The site on this XdhC family protein from Nannocystis poses a mixed chemical problem. A helix with exposed hydrophobic side chains lies beside strands bearing both acidic and basic groups, and an arginine-containing tail runs along one edge. A binder has to cover the greasy surface while accommodating charges of both signs around it.

The target sequence is: MSRRLSLSTANLAIFTAVTAVLDGVDRRSAALATVIARTGSAPQVIGARLLLHDDGQLRGTVGGGAIEAQVLAACRAVLDDRLPRRIAAHLVRDLGMCCGGSMEVFIEHLEPPRAEAHA

The starting design is a three-helix minibinder of 83 residues: MDEEEILRKIRRILEKAERRGSIDEEEFEELMEHLEALKEHYRRRYREGEGGELSDEEYLRRQIMVDEFMEELIEARRRLERQ

Co-folded model of the target and the binder:
């Protein structure tokens, strides 16, 4: 009776990468962006994620275009100062997109464990 | 069980699932068990300091991230059951 649950491949890859950072197999730090709210006809699904590593490697998406550029800038700021960010964007007013609505994105810092917990 | 061991078990399941685009019911149950163990591990670190202290913010971020992924898994199961 092997029913199989279909999962978003993008989110699987994101969580796999997150576990690798958190257990120290991946020594890079990262900024993880998550869509946490939307209103109106915004095109993205709540829970969409983007992960930016400190070497510039990018995984996932939060919708592309101008909103993703804004999110990537916030991710770089998070990588720099390690402080979380929350951004809200009106898709037409703030970004010139043709779809009405707004999105809220939360960005947080992830880093591997320190190699010297004992020293 | 230490954090690295729990995360390795989780990642093993996720890597197989990523290749196939899906997980079966046994893998779902295993993954949920490991995710709960991970939350309990972080709770112990936060409250007791074993395995390195977690700040309030680190603890909260870890709990939220695991909870969000668990919610995705539960919703995927609900969608399958509705079919």
């Amino acid at each position: 009776m092997s029913r199989r649950l279909s999962l978003s491949t993008a989110n699987l890859a994101i969580f796999t990468a997150v576990t690798a950072v958190l257990d120290g197999v991946d020594r890079r730090s990262a900024a993880l962006a998550t869509v946490i709210a939307r209103t109106g006809s915004a095109p993205q699904v709540i829970g969409a994620r983007l992960l930016l590593h400190d070497d510039g490697q990018l995984r996932g998406t939060v919708g592309g275009g101008a909103i993703e550029a804004q999110v990537l800038a916030a991710c770089r700021a998070v990588l720099d100062d390690r402080l979380p960010r929350r951004i809200a964007a009106h898709l037409v007013r703030d970004l010139g997109m043709c779809c009405g609505g707004s999105m809220e994105v939360f960005i947080e810092h992830l880093e591997p464990p320190r190699a010297e917990a004992h020293a | 069980m230490d954090e690295e061991e729990i995360l390795r078990k989780i990642r093993r399941i996720l890597e197989k699932a990523e290749r196939r685009g899906s997980i079966d019911e046994e893998e779902f149950e295993e993954l949920m068990e490991h995710l709960e163990a991970l939350k309990e591990h972080y709770r112990r670190r936060y409250r007791e300091g074993e395995g390195g202290e977690l700040s309030d913010e680190e603890y909260l971020r870890r709990q939220i991230m695991v909870d969000e992924f668990m919610e995705e898994l539960i919703e995927a199961r609900r969608r399958l059951e509705r079919q």

Every structure and every effect on binding described here is a computer prediction, and none is measured. Each round makes a mutation in the template, meaning the best binder so far, which at first is the starting design.

## Round 1: Arg11His

Arg11, on the binder's first helix, rests against target Thr16 and forms a salt bridge with target Asp23. With histidine in its place, predicted binding is about the same, and the template stays.

His11 lies against target Ala20 and Val25 instead, while binder Arg62 loses contact with target Leu22. The salt bridge appears replaceable, perhaps because the ring's new packing compensates.

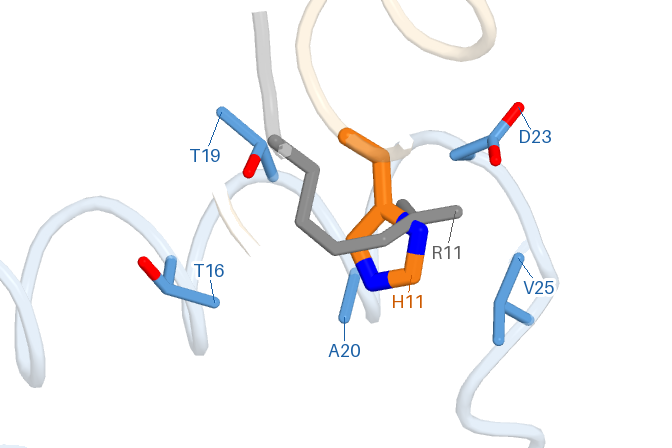
Arg11His is shown with the old side chain in gray, the new one in orange, and target Thr16, Thr19, Ala20, Asp23 and Val25 in blue. Only one of the repeated predictions is pictured each time, with dashes for its possible hydrogen bonds; the text counts only contacts that most of the models share.

## Round 2: Met65Trp

Met65, on the binder's third helix, sits in the hydrophobic patch formed by target Phe15, Val18 and Leu22. The tryptophan variant ranks level with the template and is not kept.

Trp65 touches target Phe15 and Val18 but not Leu22, and binder Leu35 separates from target Phe15. The larger, stiffer side chain seems to rearrange the packing without improving it.

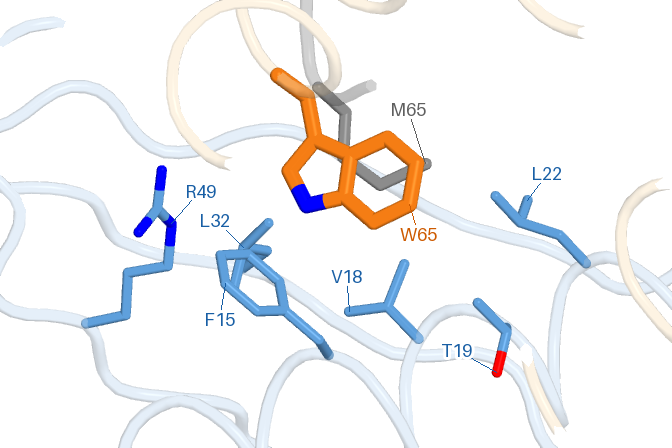
Met65Trp is shown among target Phe15, Val18, Leu22 and their neighbors.

## Round 3: Glu68Arg

This mutation reverses the charge of Glu68, a third-helix residue that pairs with target Arg49. Predicted affinity hardly changes, so glutamate remains.

Arg68 only grazes target Thr34, Ile36 and Arg49. The original ion pair probably contributes little, and a flexible arginine may be able to keep its charge away from the target's.

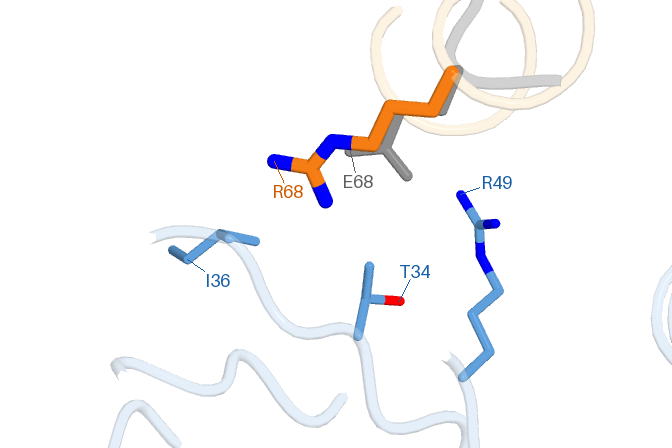
Glu68Arg appears beside target Thr34, Ile36 and Arg49.

## Round 4: Ile23Leu

In the loop after the binder's first helix, Ile23 makes a backbone-to-backbone hydrogen bond with target Leu5 and leans on target Leu7. Leucine gives an equally good predicted binder and is not adopted.

Both interactions survive. That fits a hydrogen bond made by the main chain and a hydrophobic contact that either isomer can supply.

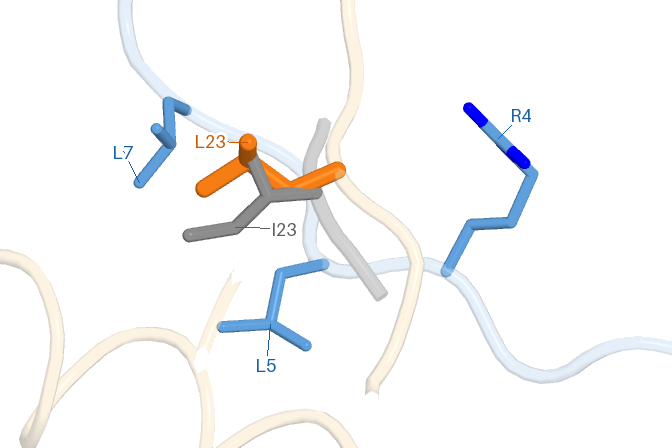
Ile23Leu is drawn with target Arg4, Leu5 and Leu7.

## Round 5: Glu72Val

Binder Glu72, on the third helix, lies against target Asn11, hydrogen-bonds to it, and forms a salt bridge with target Arg49. Changing it to valine leaves the ranking about where it was, and the template is unchanged.

Val72 merely brushes target Asn11. Binder Ser22 and Asp24 lose their polar bonds to target Arg4, while binder Leu14, Ser22 and Ile23 gain packing against target Leu12, Arg4 and Leu5, respectively. These gains may offset the lost polar interactions.

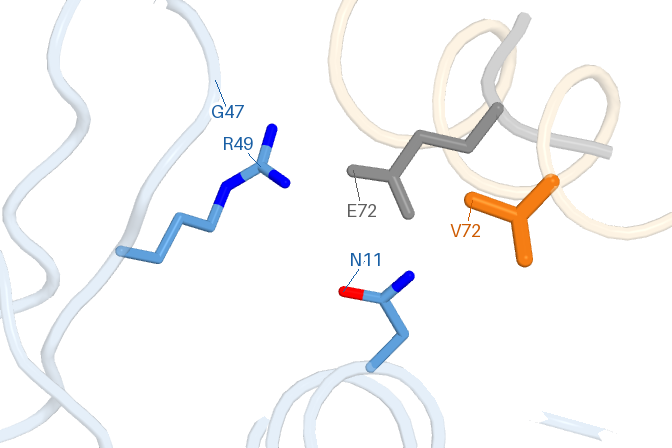
Glu72Val is shown near target Asn11, Gly47 and Arg49.

## Round 6: Leu14Ala

Leu14 projects from the binder's first helix onto target Phe15 and Thr16. Trimming it to alanine is predicted to leave binding much the same, and leucine stays.

Ala14 scarcely reaches target Leu12 and Thr16. However, binder Ile10 now meets target Phe15, and binder Arg61 pairs with target Glu108. A neighbor may thus be taking over the job of covering the aromatic ring.

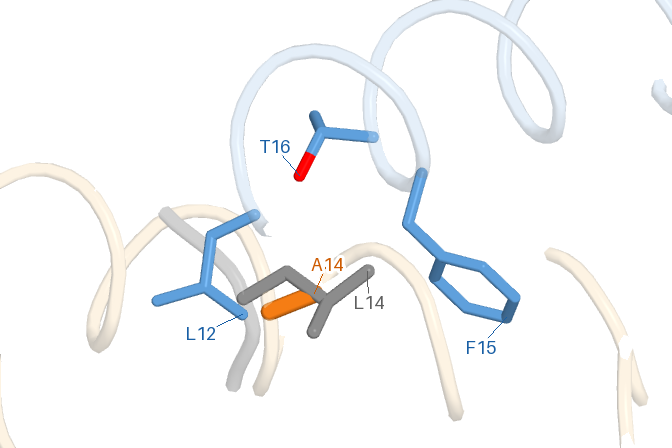
Leu14Ala appears with target Leu12, Phe15 and Thr16.

## Round 7: Glu15Arg

Binder Glu15, on the first helix, makes only glancing contact with target Thr16. The arginine variant ranks neither better nor worse and is set aside.

Arg15 finds no consistent partner on the target, although binder Arg61 again gains a salt bridge with target Glu108. The position probably lies too far toward the solvent for its charge to matter.

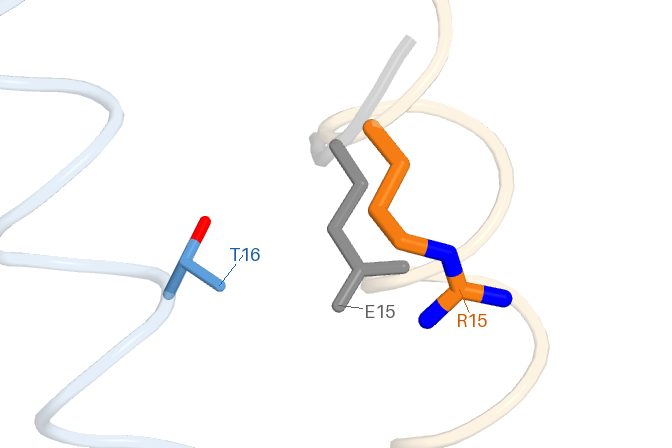
Glu15Arg is drawn beside target Thr16.

## Round 8: Arg11Asp

Aspartate replaces binder Arg11, the first-helix residue that contacts target Thr16 and pairs with target Asp23. Predicted binding is far weaker, and the mutation is rejected.

The binder can no longer be placed on the target with confidence, so there are no new contacts to interpret. Repulsion from target Asp23 is a likely cause. Histidine also gives up the salt bridge at no apparent cost, which points to the short, negatively charged replacement as the problem.

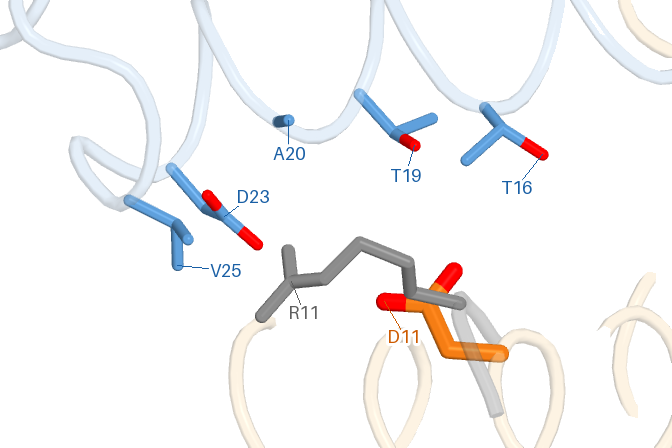
Arg11Asp is shown with target Thr16, Thr19, Ala20, Asp23 and Val25.

## Round 9: Glu15Lys

Binder Glu15, at the fringe of target Thr16, now becomes lysine. Predicted affinity is essentially unchanged, and the template keeps its glutamate.

Like arginine, lysine makes no lasting contact with the target. Similar results for an acid and both bases support the idea that this position is peripheral.

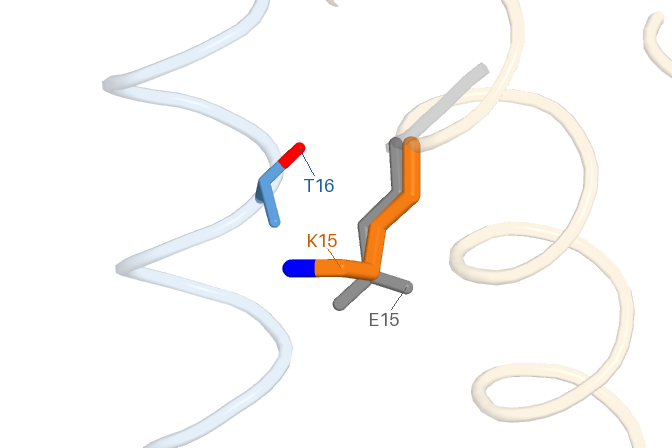
Glu15Lys appears next to target Thr16.

## Round 10: Arg62Trp

Arg62, on the binder's third helix, lies against target Leu22. With tryptophan here the design ranks about the same, so the mutation is not carried forward.

Trp62 keeps that contact. Binder Glu4 gains packing against target Pro113, as does binder Arg11 against target Thr19 and Asp23, without evident benefit. Either an arginine's hydrocarbon stem or an indole ring seems adequate to cover the leucine.

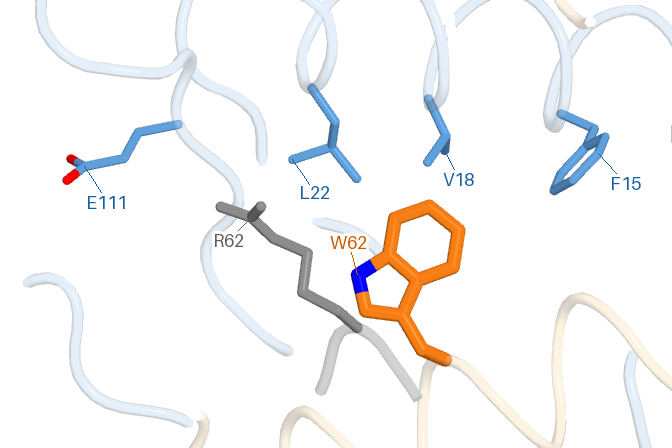
Arg62Trp is drawn with target Phe15, Val18, Leu22 and Glu111.

## Round 11: Glu81Tyr

Near the binder's C-terminus, Glu81 just skims target Arg3. Tyrosine makes no appreciable difference to predicted binding and is not retained.

Tyr81 has only a faint contact with target Met1, and the salt bridge between binder Arg61 and target Glu108 appears once more. The ring presumably buries too little surface at these chain ends to help.

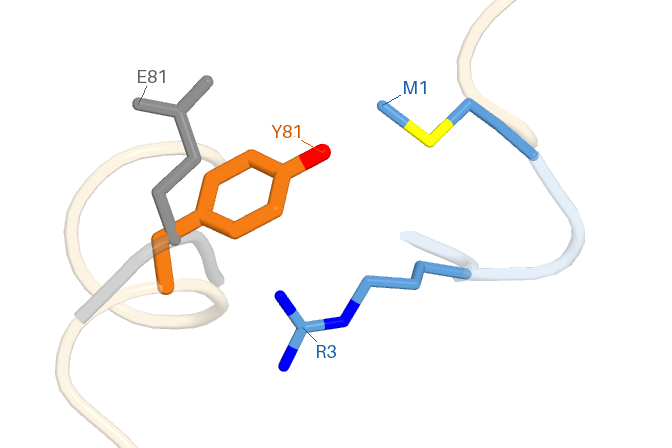
Glu81Tyr is shown near target Met1 and Arg3.

## Round 12: Glu58Ala

Glu58, early in the binder's third helix, has no stable contact with the target. Replacing it with alanine gives a far better predicted binder, which becomes the template.

The binder shifts its pose, and Ala58 settles against Phe106 and Glu108 on a target strand. Binder Glu4, Arg11 and Ile23 gain packing against target Pro113, Asp23 and Leu5, respectively. Binder Arg20 no longer sits close to the like charge of target Arg4, though binder Ser22 loses its hydrogen bonds to that residue.

A plausible reading is that the glutamate, through its size and its repulsion from target Glu108, holds this end of the helix away from the strand. Alanine is small, neutral and comfortable in a helix, so it would allow a closer approach. Because the whole pose moves, the gain cannot be assigned to any single contact.

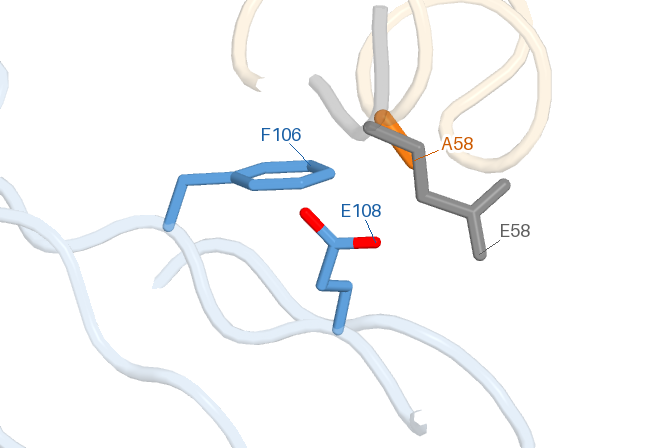
Glu58Ala is shown against target Phe106 and Glu108, with the old binder laid onto the new pose.

## Round 13: Leu80Tyr

In the new template, Leu80 at the far end of the third helix nestles against target Arg3, Arg4 and Leu5. The tyrosine variant has a similar predicted affinity and is not kept.

Of those partners Tyr80 retains only Arg4, while binder Glu4 picks up a contact with target Asp23. The target's tail may be pliable enough that the exact packing matters little.

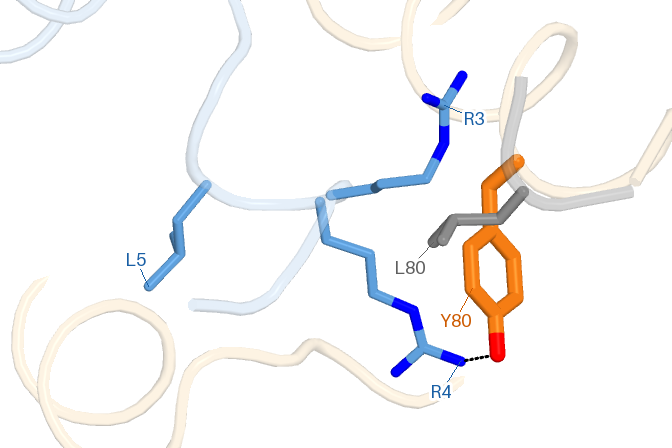
Leu80Tyr appears alongside target Arg3, Arg4 and Leu5.

## Round 14: Arg8Ser

Arg8, on the binder's first helix, lightly touches target Asp23. Shortening it to serine leaves predicted binding about as strong as before, and arginine stays.

Ser8 makes a similarly marginal contact. Despite the nearby acid, a positive charge at this position appears to add little.

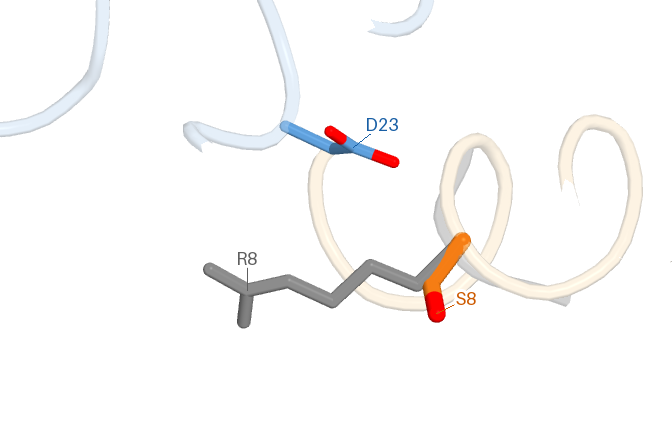
Arg8Ser is drawn beside target Asp23.

## Round 15: Phe69Val

Phe69, on the binder's third helix, presses against target Leu12 and Phe15. Valine is predicted to strengthen binding, and it joins Ala58 in the template.

Val69 keeps both partners. Binder Ile10 now reaches target Phe15, binder Glu4 meets target Asp23, and binder Gly21 forms a backbone hydrogen bond with target Leu5. Packing is lost between binder Arg11 and target Asp23, and between binder Phe28 and target Leu5. The smaller side chain probably preserves the hydrophobic contact while letting the surrounding residues fit the target helix more closely.

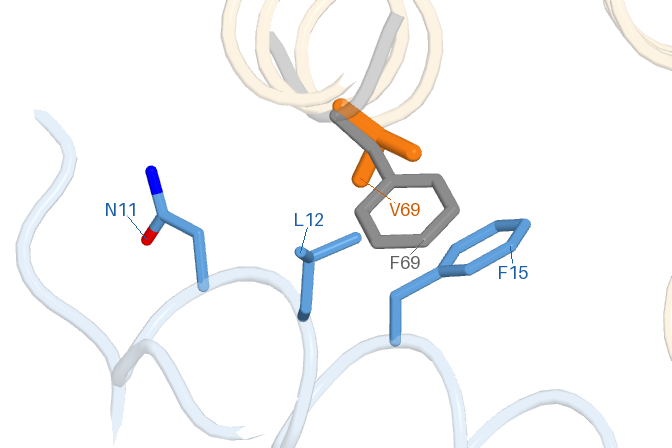
Phe69Val is shown with target Asn11, Leu12 and Phe15.

## Round 16: Glu18Asn

Toward the end of the binder's first helix, Glu18 rests on target Leu7. The asparagine variant ranks alongside the template and does not replace it.

Asn18 instead makes a hydrogen bond with target Arg4 that involves the backbone. Binder Leu54 gains contact with target Arg86, and binder Met65 with target Leu32. The exchange appears to be roughly even.

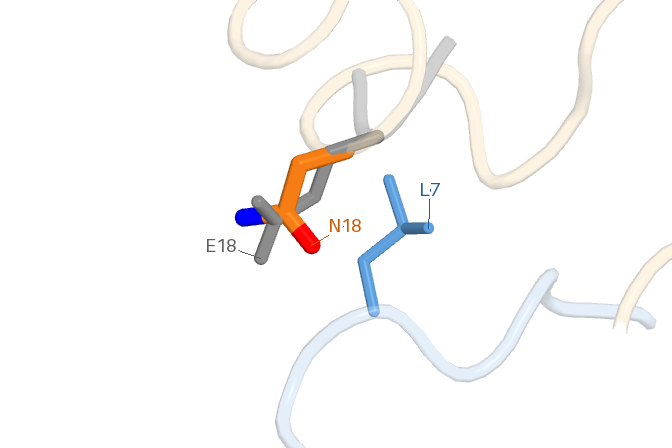
Glu18Asn appears near target Leu7.

## Round 17: Ile23Met

The binder's loop residue Ile23 now lies against target Leu5. Methionine neither raises nor lowers predicted affinity appreciably, so isoleucine remains.

Met23 holds the same contact, while binder Leu80 loses touch with target Arg4. Together with the earlier leucine variant, this suggests that the position accepts hydrophobic side chains of several shapes.

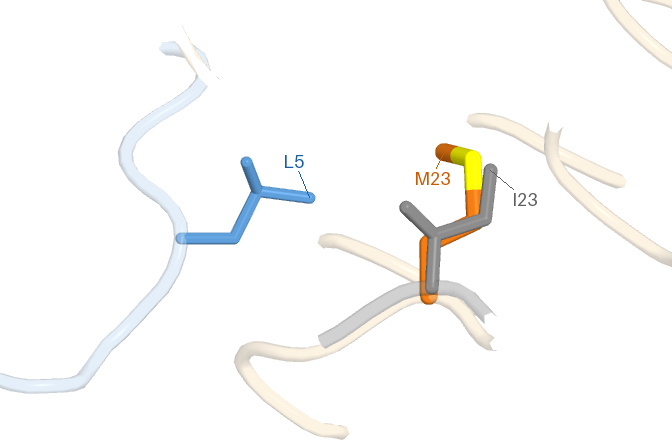
Ile23Met is drawn with target Leu5.

## Round 18: Glu4Ala

Glu4, near the start of the binder's first helix, contacts target Asp23 and Pro113. With alanine, predicted binding is about equal, and the template stands.

Ala4 still touches target Asp23 but not Pro113, and binder Arg8 gains a hydrogen bond to the backbone of target Asp23. Removing an acid beside another acid brings no clear benefit here, possibly because water screens the charges at this edge of the interface.

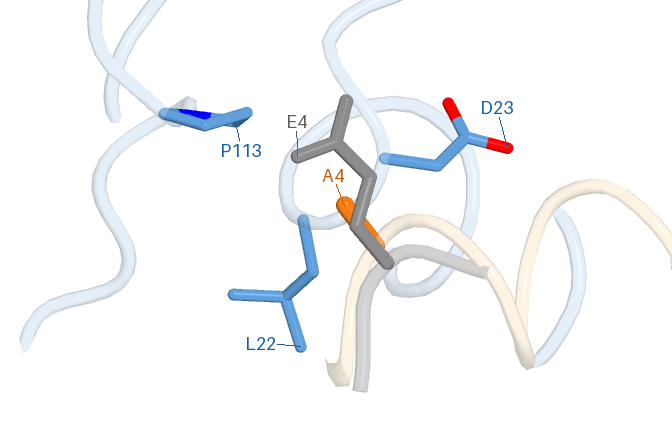
Glu4Ala is shown beside target Leu22, Asp23 and Pro113.

## The final design

The best design carries Glu58Ala and Phe69Val. It ranks far better than the starting design, and its interface is predicted with confidence.

Its sequence is: MDEEEILRKIRRILEKAERRGSIDEEEFEELMEHLEALKEHYRRRYREGEGGELSDEAYLRRQIMVDEVMEELIEARRRLERQ

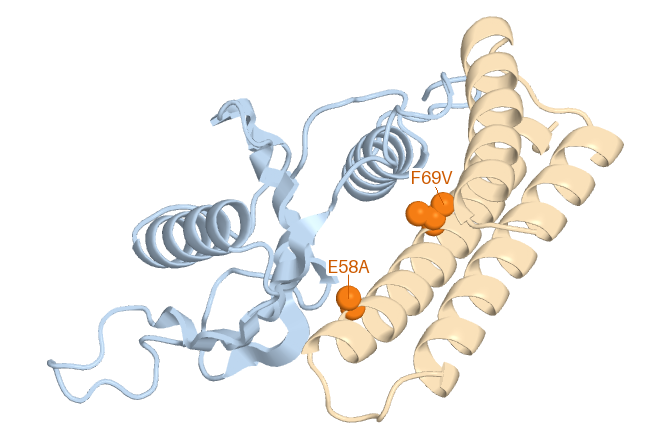
The whole final complex is shown with the target in pale blue, the binder in pale orange, and the Glu58Ala and Phe69Val side chains as orange spheres.

## What the predictions favor

The modelled interface centers on target Phe15, surrounded by binder Ile10, Leu14, Leu35, Leu38, Met65 and Val69. Binder Leu7 and Leu73 extend this hydrophobic cover to target Leu22 and Leu12, respectively. The predictions favor moderate, aliphatic side chains here: valine ranks better than phenylalanine at binder position 69, and tryptophan adds nothing at 65.

The largest predicted gain comes from a small, neutral residue at binder position 58, facing target Phe106 and Glu108. Around it, binder Leu54, Glu57 and Arg61 cover target Phe106, while binder Glu57 and Arg62 form salt bridges with target Arg86 and Glu108, respectively. At the other end, the target's tail is held by the backbone of binder Gly21 and by hydrophobic side chains at binder positions 23 and 80, whose exact shapes seem less important.

The salt bridges made by binder positions 11, 68 and 72 in the starting design can each be given up with little predicted effect, whereas a misplaced acid appears costly. The predictions favor arginine or histidine at binder position 11, near target Asp23, and they argue against aspartate there and against glutamate at position 58.